The target is a thioesterase domain-containing protein from Actinomycetes.

Target sequence: MFAADEASRALGIELLATGPGQATARMRITEQMVNGHGIAHGGYVFLLADTTFACACNSHGPVTVAAGAEINFIGPGRLGDVLVAQAQERTSYGRNGIYDVTVRREDGEVLAEFRGRSRTIGR

Starting minibinder sequence: SLKSYYIFQMIKLKILYAIILFGFEPEYLSFDFDDDDDDDDDFKITVTIRYRDDDGNIVEKRMTFEFDDN

This is the structural model for those sequences.
């Protein structure tokens, strides 16, 4: 599964659950992830969402890759926060899929909303 | 092709790392992969960044990278 790449492991992204068209992952914000104000760089939040999306779109079995993604950064993640990303399939059509990922701090506050477009490759 | 999707993943990671290194904090970020279906295997990656400038105005930048997959 794509979630086994070195970037995900280096950041401590933990896959908590998968199911048909869904995945949940978790990541703690560490000192190397924050700026001088203790706020997580958005790139790390994107990587958490992107990894969770990859797990969700590959949960059906066939090899599936990203064809695009977008993210809105809504609130700051802070040093020591534990972020939870939940990916859900919204629709599929042919070889394409659309998935939403919401990234929340454990207290429930939404920090980012992500939409991924997937493409199944292979038969 | 599979090579084109692999390149897309690597470019996405490089751009994310550049954003981190420069301390750039956009409000919105998107990546789009367009694999041209003609026989030359060319593809395009489009990146859109939306951020607030020093005056608080919303600025959107769109960058397209074209690749020759040979």

Every structure and binding effect described here is a computed prediction, and none has been measured.

Does mutating the binder's leucine 13 to phenylalanine, tyrosine 17 to glutamate and phenylalanine 31 to valine weaken binding? In its first helix, Leu13 grazes target Leu47 and Tyr17 grazes target Ala7. In its first strand, Phe31 rests on target Phe46 and pairs backbones with Ala69.

Yes, it is predicted to, and the starting design remains the baseline. The binder repositions, with Phe13 against target Ala7 and Glu17 lacking a lasting partner. Val31 keeps the old contacts, but binder Lys12 and Leu16 lose target Phe46. No single mutation can be blamed yet.

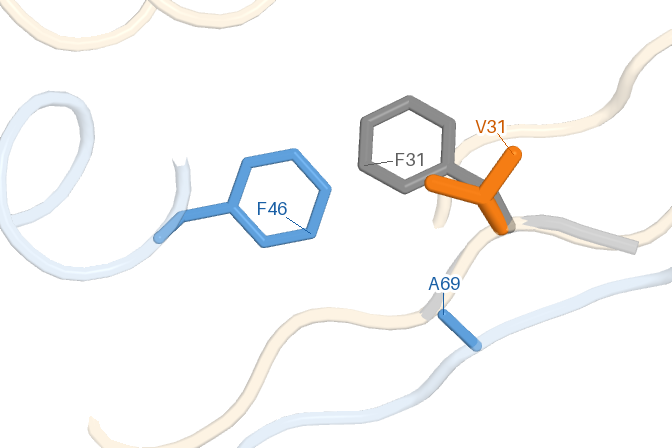
Phenylalanine 31 to valine, with the old side chain gray, the new one orange, and target Phe46 and Ala69 blue. The close-ups each come from a single predicted structure, whose polar contacts are dashed; a bond that most other predictions lack is treated as absent in the text.

Does the binder bind better with tyrosine 28 to serine? This strand tyrosine lies across target Glu70 and Asn72, hydrogen bonding to the glutamate.

No, predicted binding is worse. Ser28 retains only target Asn72, probably because its hydroxyl lacks the reach that the ring provides toward Glu70.

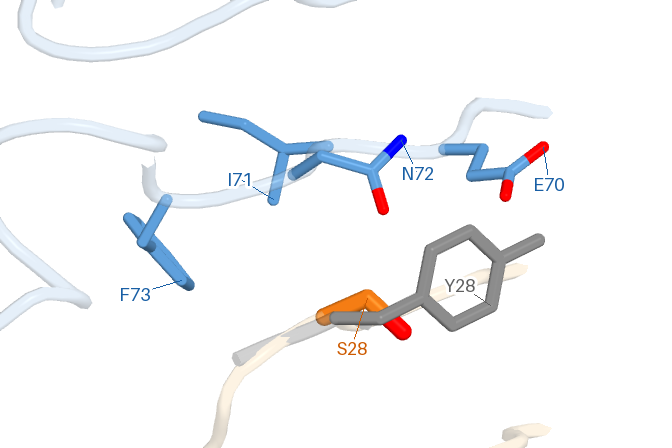
Tyrosine 28 to serine, beside target Glu70 and Asn72.

How does binding shift, if at all, with phenylalanine 31 to valine alone, replacing the ring that meets target Phe46?

It shifts downward in the model. The backbone bond to target Ala69 survives, but Val31, along with binder Lys12 and Leu16, loses target Phe46. The large ring appears to hold a nonpolar cluster together.

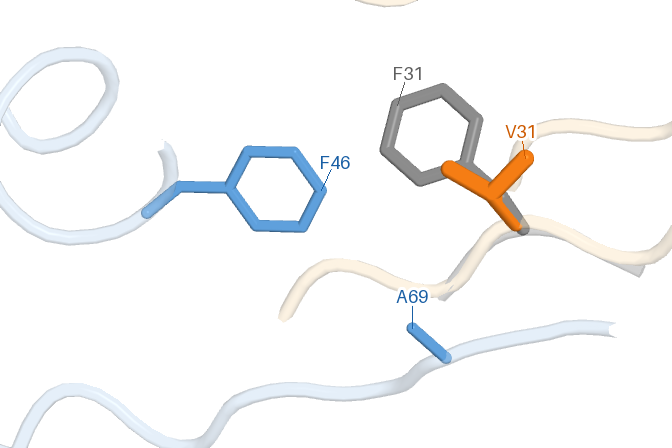
Phenylalanine 31 to valine, near target Phe46 and Ala69.

Would combining glutamate 27 to leucine, tyrosine 28 to serine and phenylalanine 31 to valine count as affinity maturation? Glu27 pairs backbones with target Phe73, Tyr28 covers target Glu70 and Asn72, and Phe31 meets target Phe46.

No, predicted affinity erodes sharply. The strand stays paired, but its mutated side chains let go of target Glu70 and Phe46. Backbone bonds seem unable to make up for the missing rings.

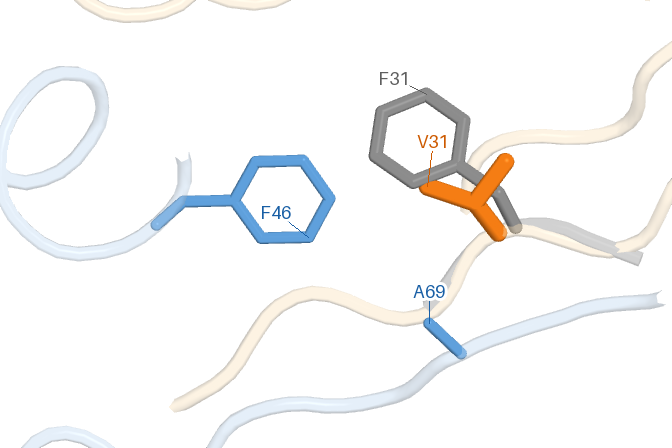
Phenylalanine 31 to valine, with target Phe46 and Ala69.

Is leucine 13 to phenylalanine, on its own, likely to harm binding? The leucine only brushes target Leu47.

No, it is predicted to be about neutral, and the baseline keeps leucine. Phe13 sits more fully against target Leu47, yet the extra contact apparently adds little.

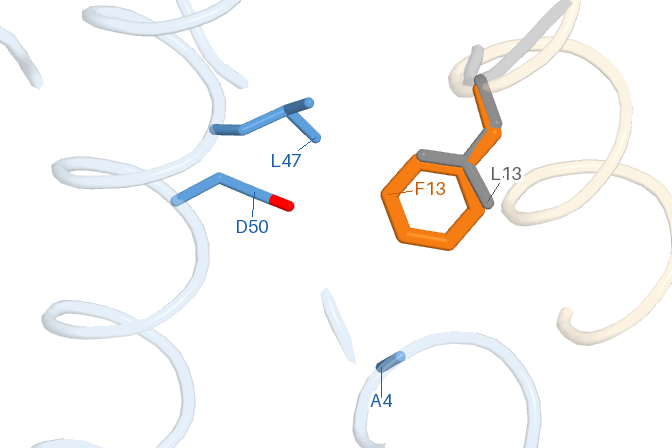
Leucine 13 to phenylalanine, near target Ala4, Leu47 and Asp50.

What does glutamine 9 to lysine do to binding? This helix residue makes only light contact with target Asp50 and Ala66.

It greatly weakens predicted binding. Lys9 forms a salt bridge with target Asp5, but the binder moves, and its Lys12 and Leu16 leave target Phe46. The new charge pair may draw the helix out of a better position.

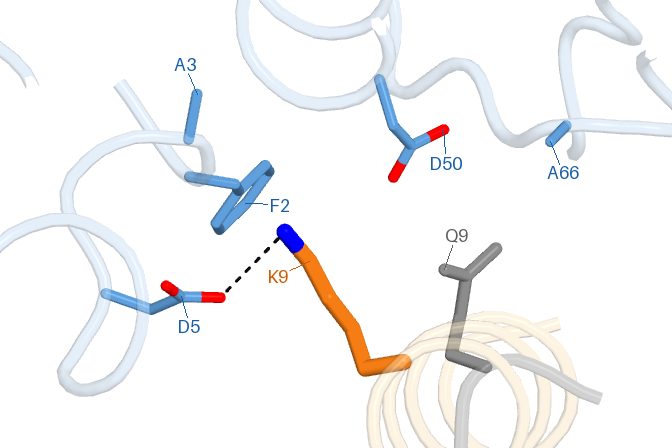
Glutamine 9 to lysine, with target Asp5, Asp50 and Ala66.

Does tyrosine 5 to methionine weaken binding? Early in the helix, Tyr5 leans on target Val65.

Yes, in the model it does. Met5 still reaches target Val65, so the contacts leave the loss unexplained. Perhaps a rigid ring covers this surface better than a flexible chain.

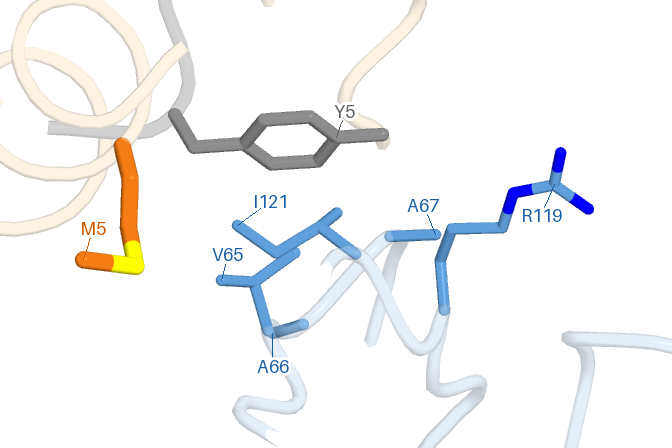
Tyrosine 5 to methionine, near target Val65, Arg119 and Ile121.

Does the binder hold the target better with isoleucine 20 to glutamine? Farther along the helix, Ile20 nestles against target His41, Gly43 and Tyr44.

No, the computed binding is worse. Gln20 keeps target His41 and Tyr44 and even hydrogen bonds to the tyrosine, but loses Gly43. A polar bond seems a poor trade for a close nonpolar fit here.

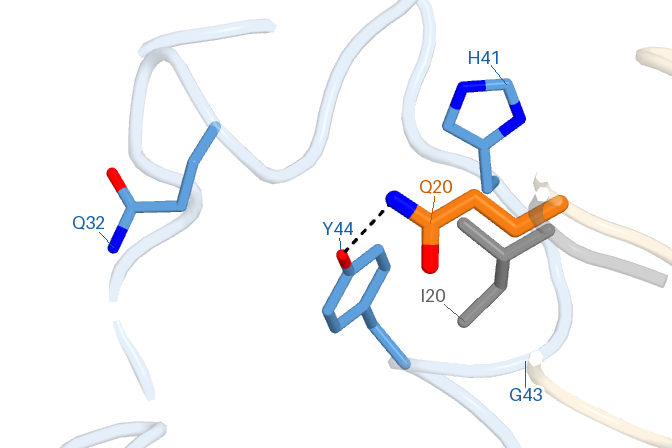
Isoleucine 20 to glutamine, beside target His41, Gly43 and Tyr44.

Which way, if any, does binding shift with tyrosine 17 to glutamate, tyrosine 28 to serine and phenylalanine 33 to leucine? Tyr17 skims target Ala7, Tyr28 engages target Glu70 and Asn72, and the strand's Phe33 both touches and pairs backbones with target Ala67.

Predicted binding shifts upward, and all three mutations enter the baseline. Glu17 has no persistent partner, Ser28 keeps target Asn72, and Leu33 preserves the contacts with target Ala67. Binder Phe8, Glu25 and Leu29 now settle against target Gly68, His41 and Ile71, respectively. Since Ser28 alone is unfavorable, the benefit probably comes from the other mutations or from the combination.

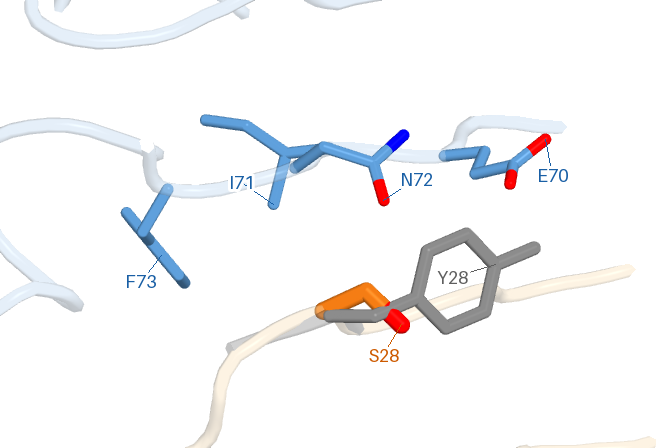
Tyrosine 28 to serine, along target residues Glu70 through Phe73.

Would methionine 10 to glutamate be an affinity-maturing mutation? This helix residue has no lasting contact with the target.

Yes, it matures predicted affinity and joins the baseline. Glu10 also stays clear of the target, while the backbone of binder Leu33 gains a hydrogen bond to target Arg117. No direct contact explains the benefit, though glutamate may suit an exposed helix position better.

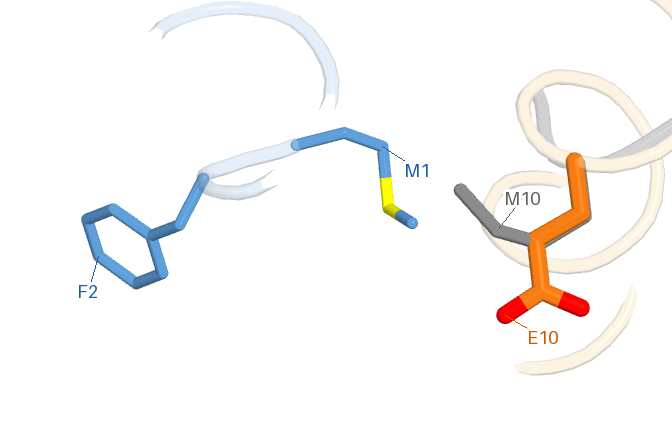
Methionine 10 to glutamate, with target Met1 and Phe2.

Are lysine 12 to alanine, glutamate 25 to glutamine and glutamate 27 to leucine likely to be harmful together? Lys12 lies against target Phe46 and forms a salt bridge with Asp50. The loop residue Glu25 hydrogen bonds to target His41 and the Gly42 backbone, while Glu27 pairs with target Phe73.

Yes, they are predicted to be very harmful. The binder is displaced, Ala12 hardly reaches target Asp50, and Gln25 turns to target Phe73 and the Gly75 backbone. Leu27 stays paired. Losing the polar anchors plausibly matters, though their separate contributions are unknown.

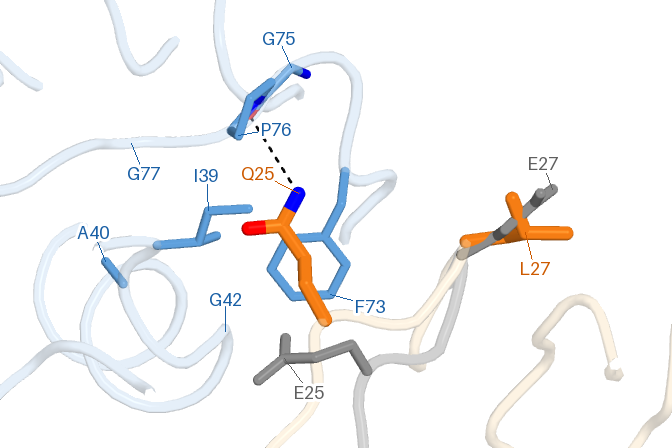
Glutamate 25 to glutamine and glutamate 27 to leucine, near target Gly42, Phe73 and Gly75.

What does tyrosine 5 to tryptophan do to binding? In the present baseline, Tyr5 touches target Val65 and Arg119.

It weakens modelled binding. Trp5 keeps both and adds target Ile121, but binder Leu2 loses that same residue, and binder Leu33 loses its bond to target Arg117. The larger ring may simply crowd out its neighbor.

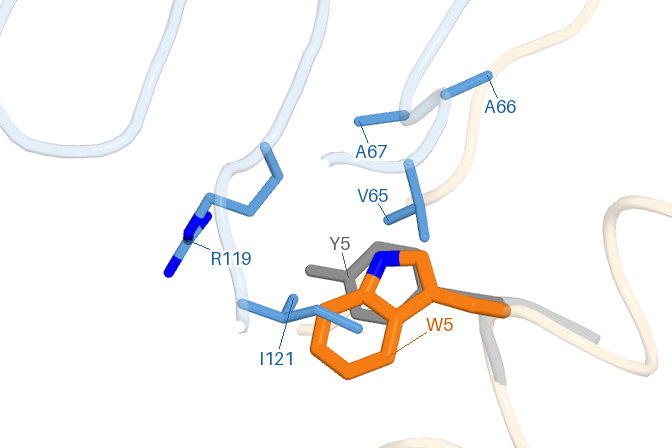
Tyrosine 5 to tryptophan, beside target Val65, Arg119 and Ile121.

Does binding weaken with isoleucine 20 to alanine, glutamate 27 to leucine and phenylalanine 31 to valine? Ile20 covers target His41, Gly43 and Tyr44, Glu27 pairs with target Phe73, and Phe31 meets target Phe46.

Yes, the predicted loss is large. Ala20 retains only target Tyr44, Val31 misses target Phe46, and binder Glu25 loses its bond to target Gly42. The strand remains paired, so lost nonpolar bulk is a likely contributor.

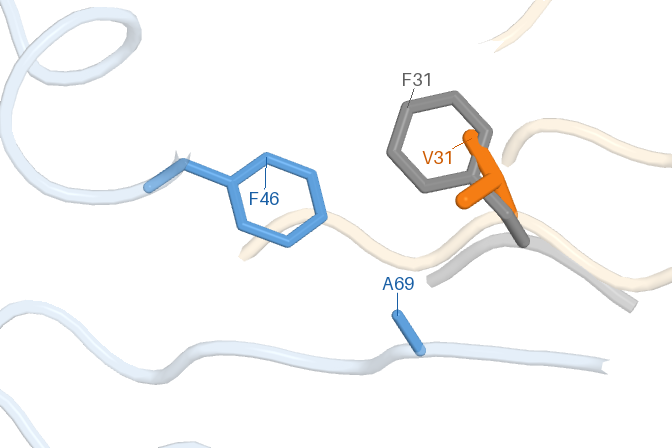
Phenylalanine 31 to valine, shown with target Phe46 and Ala69.

Does the design bind better with just glutamate 27 to leucine? Glu27 engages the target through its backbone, at target Phe73.

No, it is expected to bind worse. That backbone bond persists, while the distant one between binder Leu33 and target Arg117 disappears. The local contacts offer no explanation.

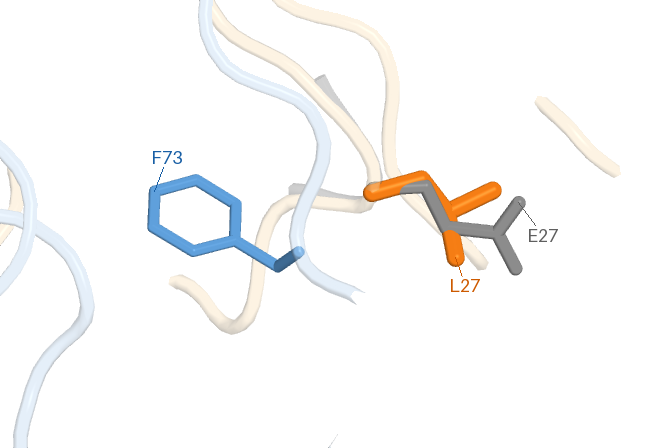
Glutamate 27 to leucine, beside target Phe73.

Can you tell how binding shifts, if at all, with glutamine 9 to glycine, isoleucine 20 to valine and glutamate 27 to aspartate? Gln9 now grazes target Ala4 and Asp50, Ile20 covers target His41, Gly43 and Tyr44, and Glu27 pairs with target Phe73.

It shifts far downward in the prediction. The binder sits differently, Gly9 has no stable contact, and Val20 holds only target His41, adding a backbone hydrogen bond. Asp27 stays paired. Glycine may loosen the helix and valine may underfill its site, but this design cannot separate the effects.

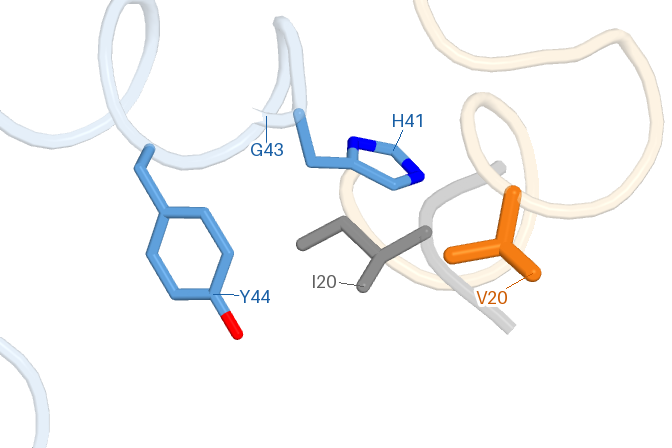
Isoleucine 20 to valine, near target His41, Gly43 and Tyr44.

Would isoleucine 20 to alanine alone mature affinity, at the site formed by target His41, Gly43 and Tyr44?

No, it severely erodes computed affinity. Ala20 is left with a backbone hydrogen bond to target His41. The whole binder moves, taking its Tyr5 off target Arg119 and its Phe8 off target Ala67 and Gly68. This suggests that isoleucine helps seat the entire helix.

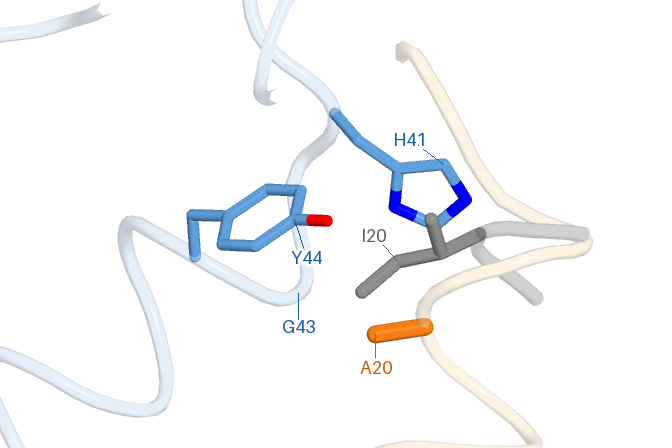
Isoleucine 20 to alanine, with target His41, Gly43 and Tyr44.

Is harm to binding likely from leucine 13 to phenylalanine, isoleucine 20 to alanine and phenylalanine 31 to valine? Leu13 now rests on target Ala4, Ile20 on the patch around target Gly43, and Phe31 on target Phe46.

Yes, the predicted harm is severe. Phe13 moves to target Ala7, Ala20 keeps target His41 and Tyr44 but loses Gly43, and Val31 loses target Phe46. Extra bulk at position 13 apparently cannot replace what is removed elsewhere.

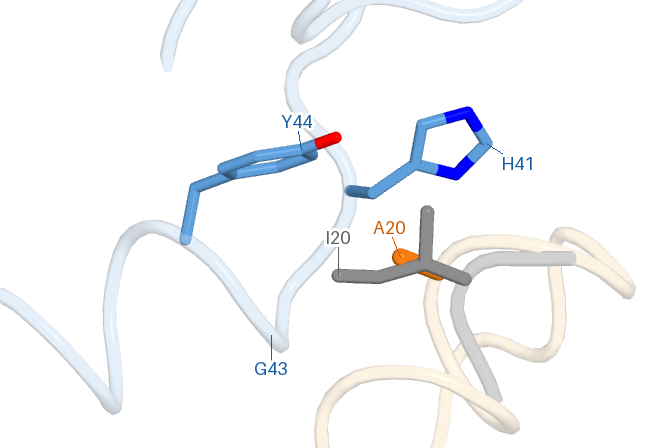
Isoleucine 20 to alanine, beside target His41, Gly43 and Tyr44.

What happens to binding with leucine 16 to isoleucine, glutamate 27 to phenylalanine and leucine 29 to tryptophan? The helix's Leu16 touches target Phe46 and Leu47. In the strand, Glu27 pairs with target Phe73, while Leu29 pairs with target Ile71 and lies against it and Phe73.

Predicted binding weakens greatly. Yet the strand stays paired, Ile16 adds target Gly43, and Trp29 adds target Gly42, Gly43 and Phe46. These contacts do not account for the loss, although tryptophan could crowd the interface and branched isoleucine may suit the helix less well.

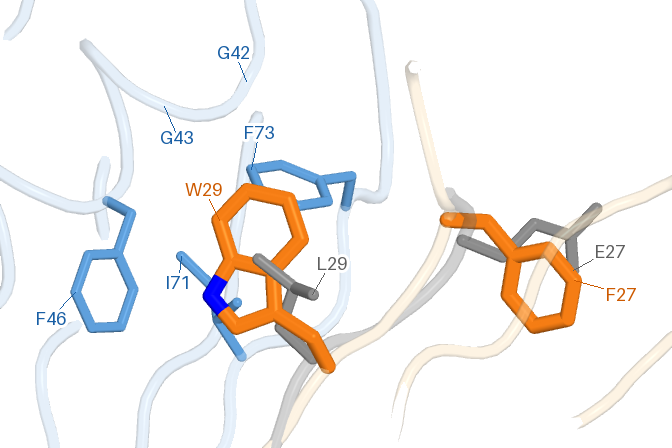
Leucine 29 to tryptophan and glutamate 27 to phenylalanine, near target Phe46, Ile71 and Phe73.

The best design by predicted binding carries methionine 10 to glutamate, tyrosine 17 to glutamate, tyrosine 28 to serine and phenylalanine 33 to leucine.

Its sequence is: SLKSYYIFQEIKLKILEAIILFGFEPESLSFDLDDDDDDDDDFKITVTIRYRDDDGNIVEKRMTFEFDDN

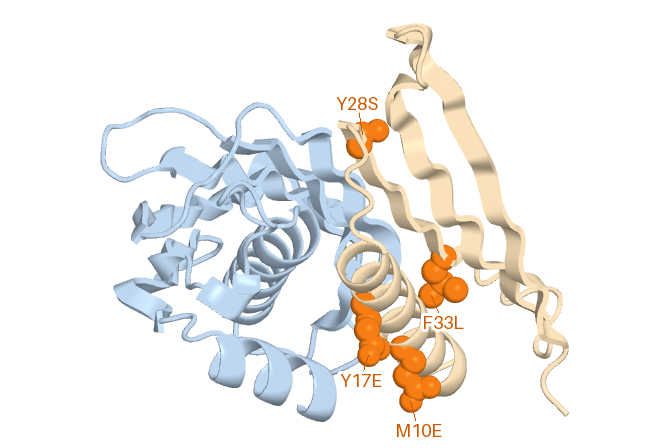
The final complex, with the target pale blue, the binder pale orange, and side chains that differ from the start as orange spheres.

So what does this target want from a binder? The predictions favor a strand whose positions 27, 29, 31 and 33 pair backbones with target Phe73, Ile71, Ala69 and Ala67, alongside a helix that covers target Phe46. The clearest side-chain preferences on the binder are an aromatic ring at 31, a bulky nonpolar isoleucine at 20, tyrosine over methionine or tryptophan at 5, and glutamate over leucine at 27. Glutamate is also favored at 10, away from direct contact.

The best design keeps leucines at 16 and 29, a positive Lys12 facing target Asp50, and Glu25 bonded to target His41 and Gly42, although these positions are changed only in combinations. Likewise, binder Glu17, Ser28 and Leu33 are supported only as a set.

The predictions argue against shrinking binder positions 20 or 31, making 20 polar, or placing lysine at 9. They favor preserving the seating of helix and strand over adding a larger ring or a new polar bond merely to touch more of the target.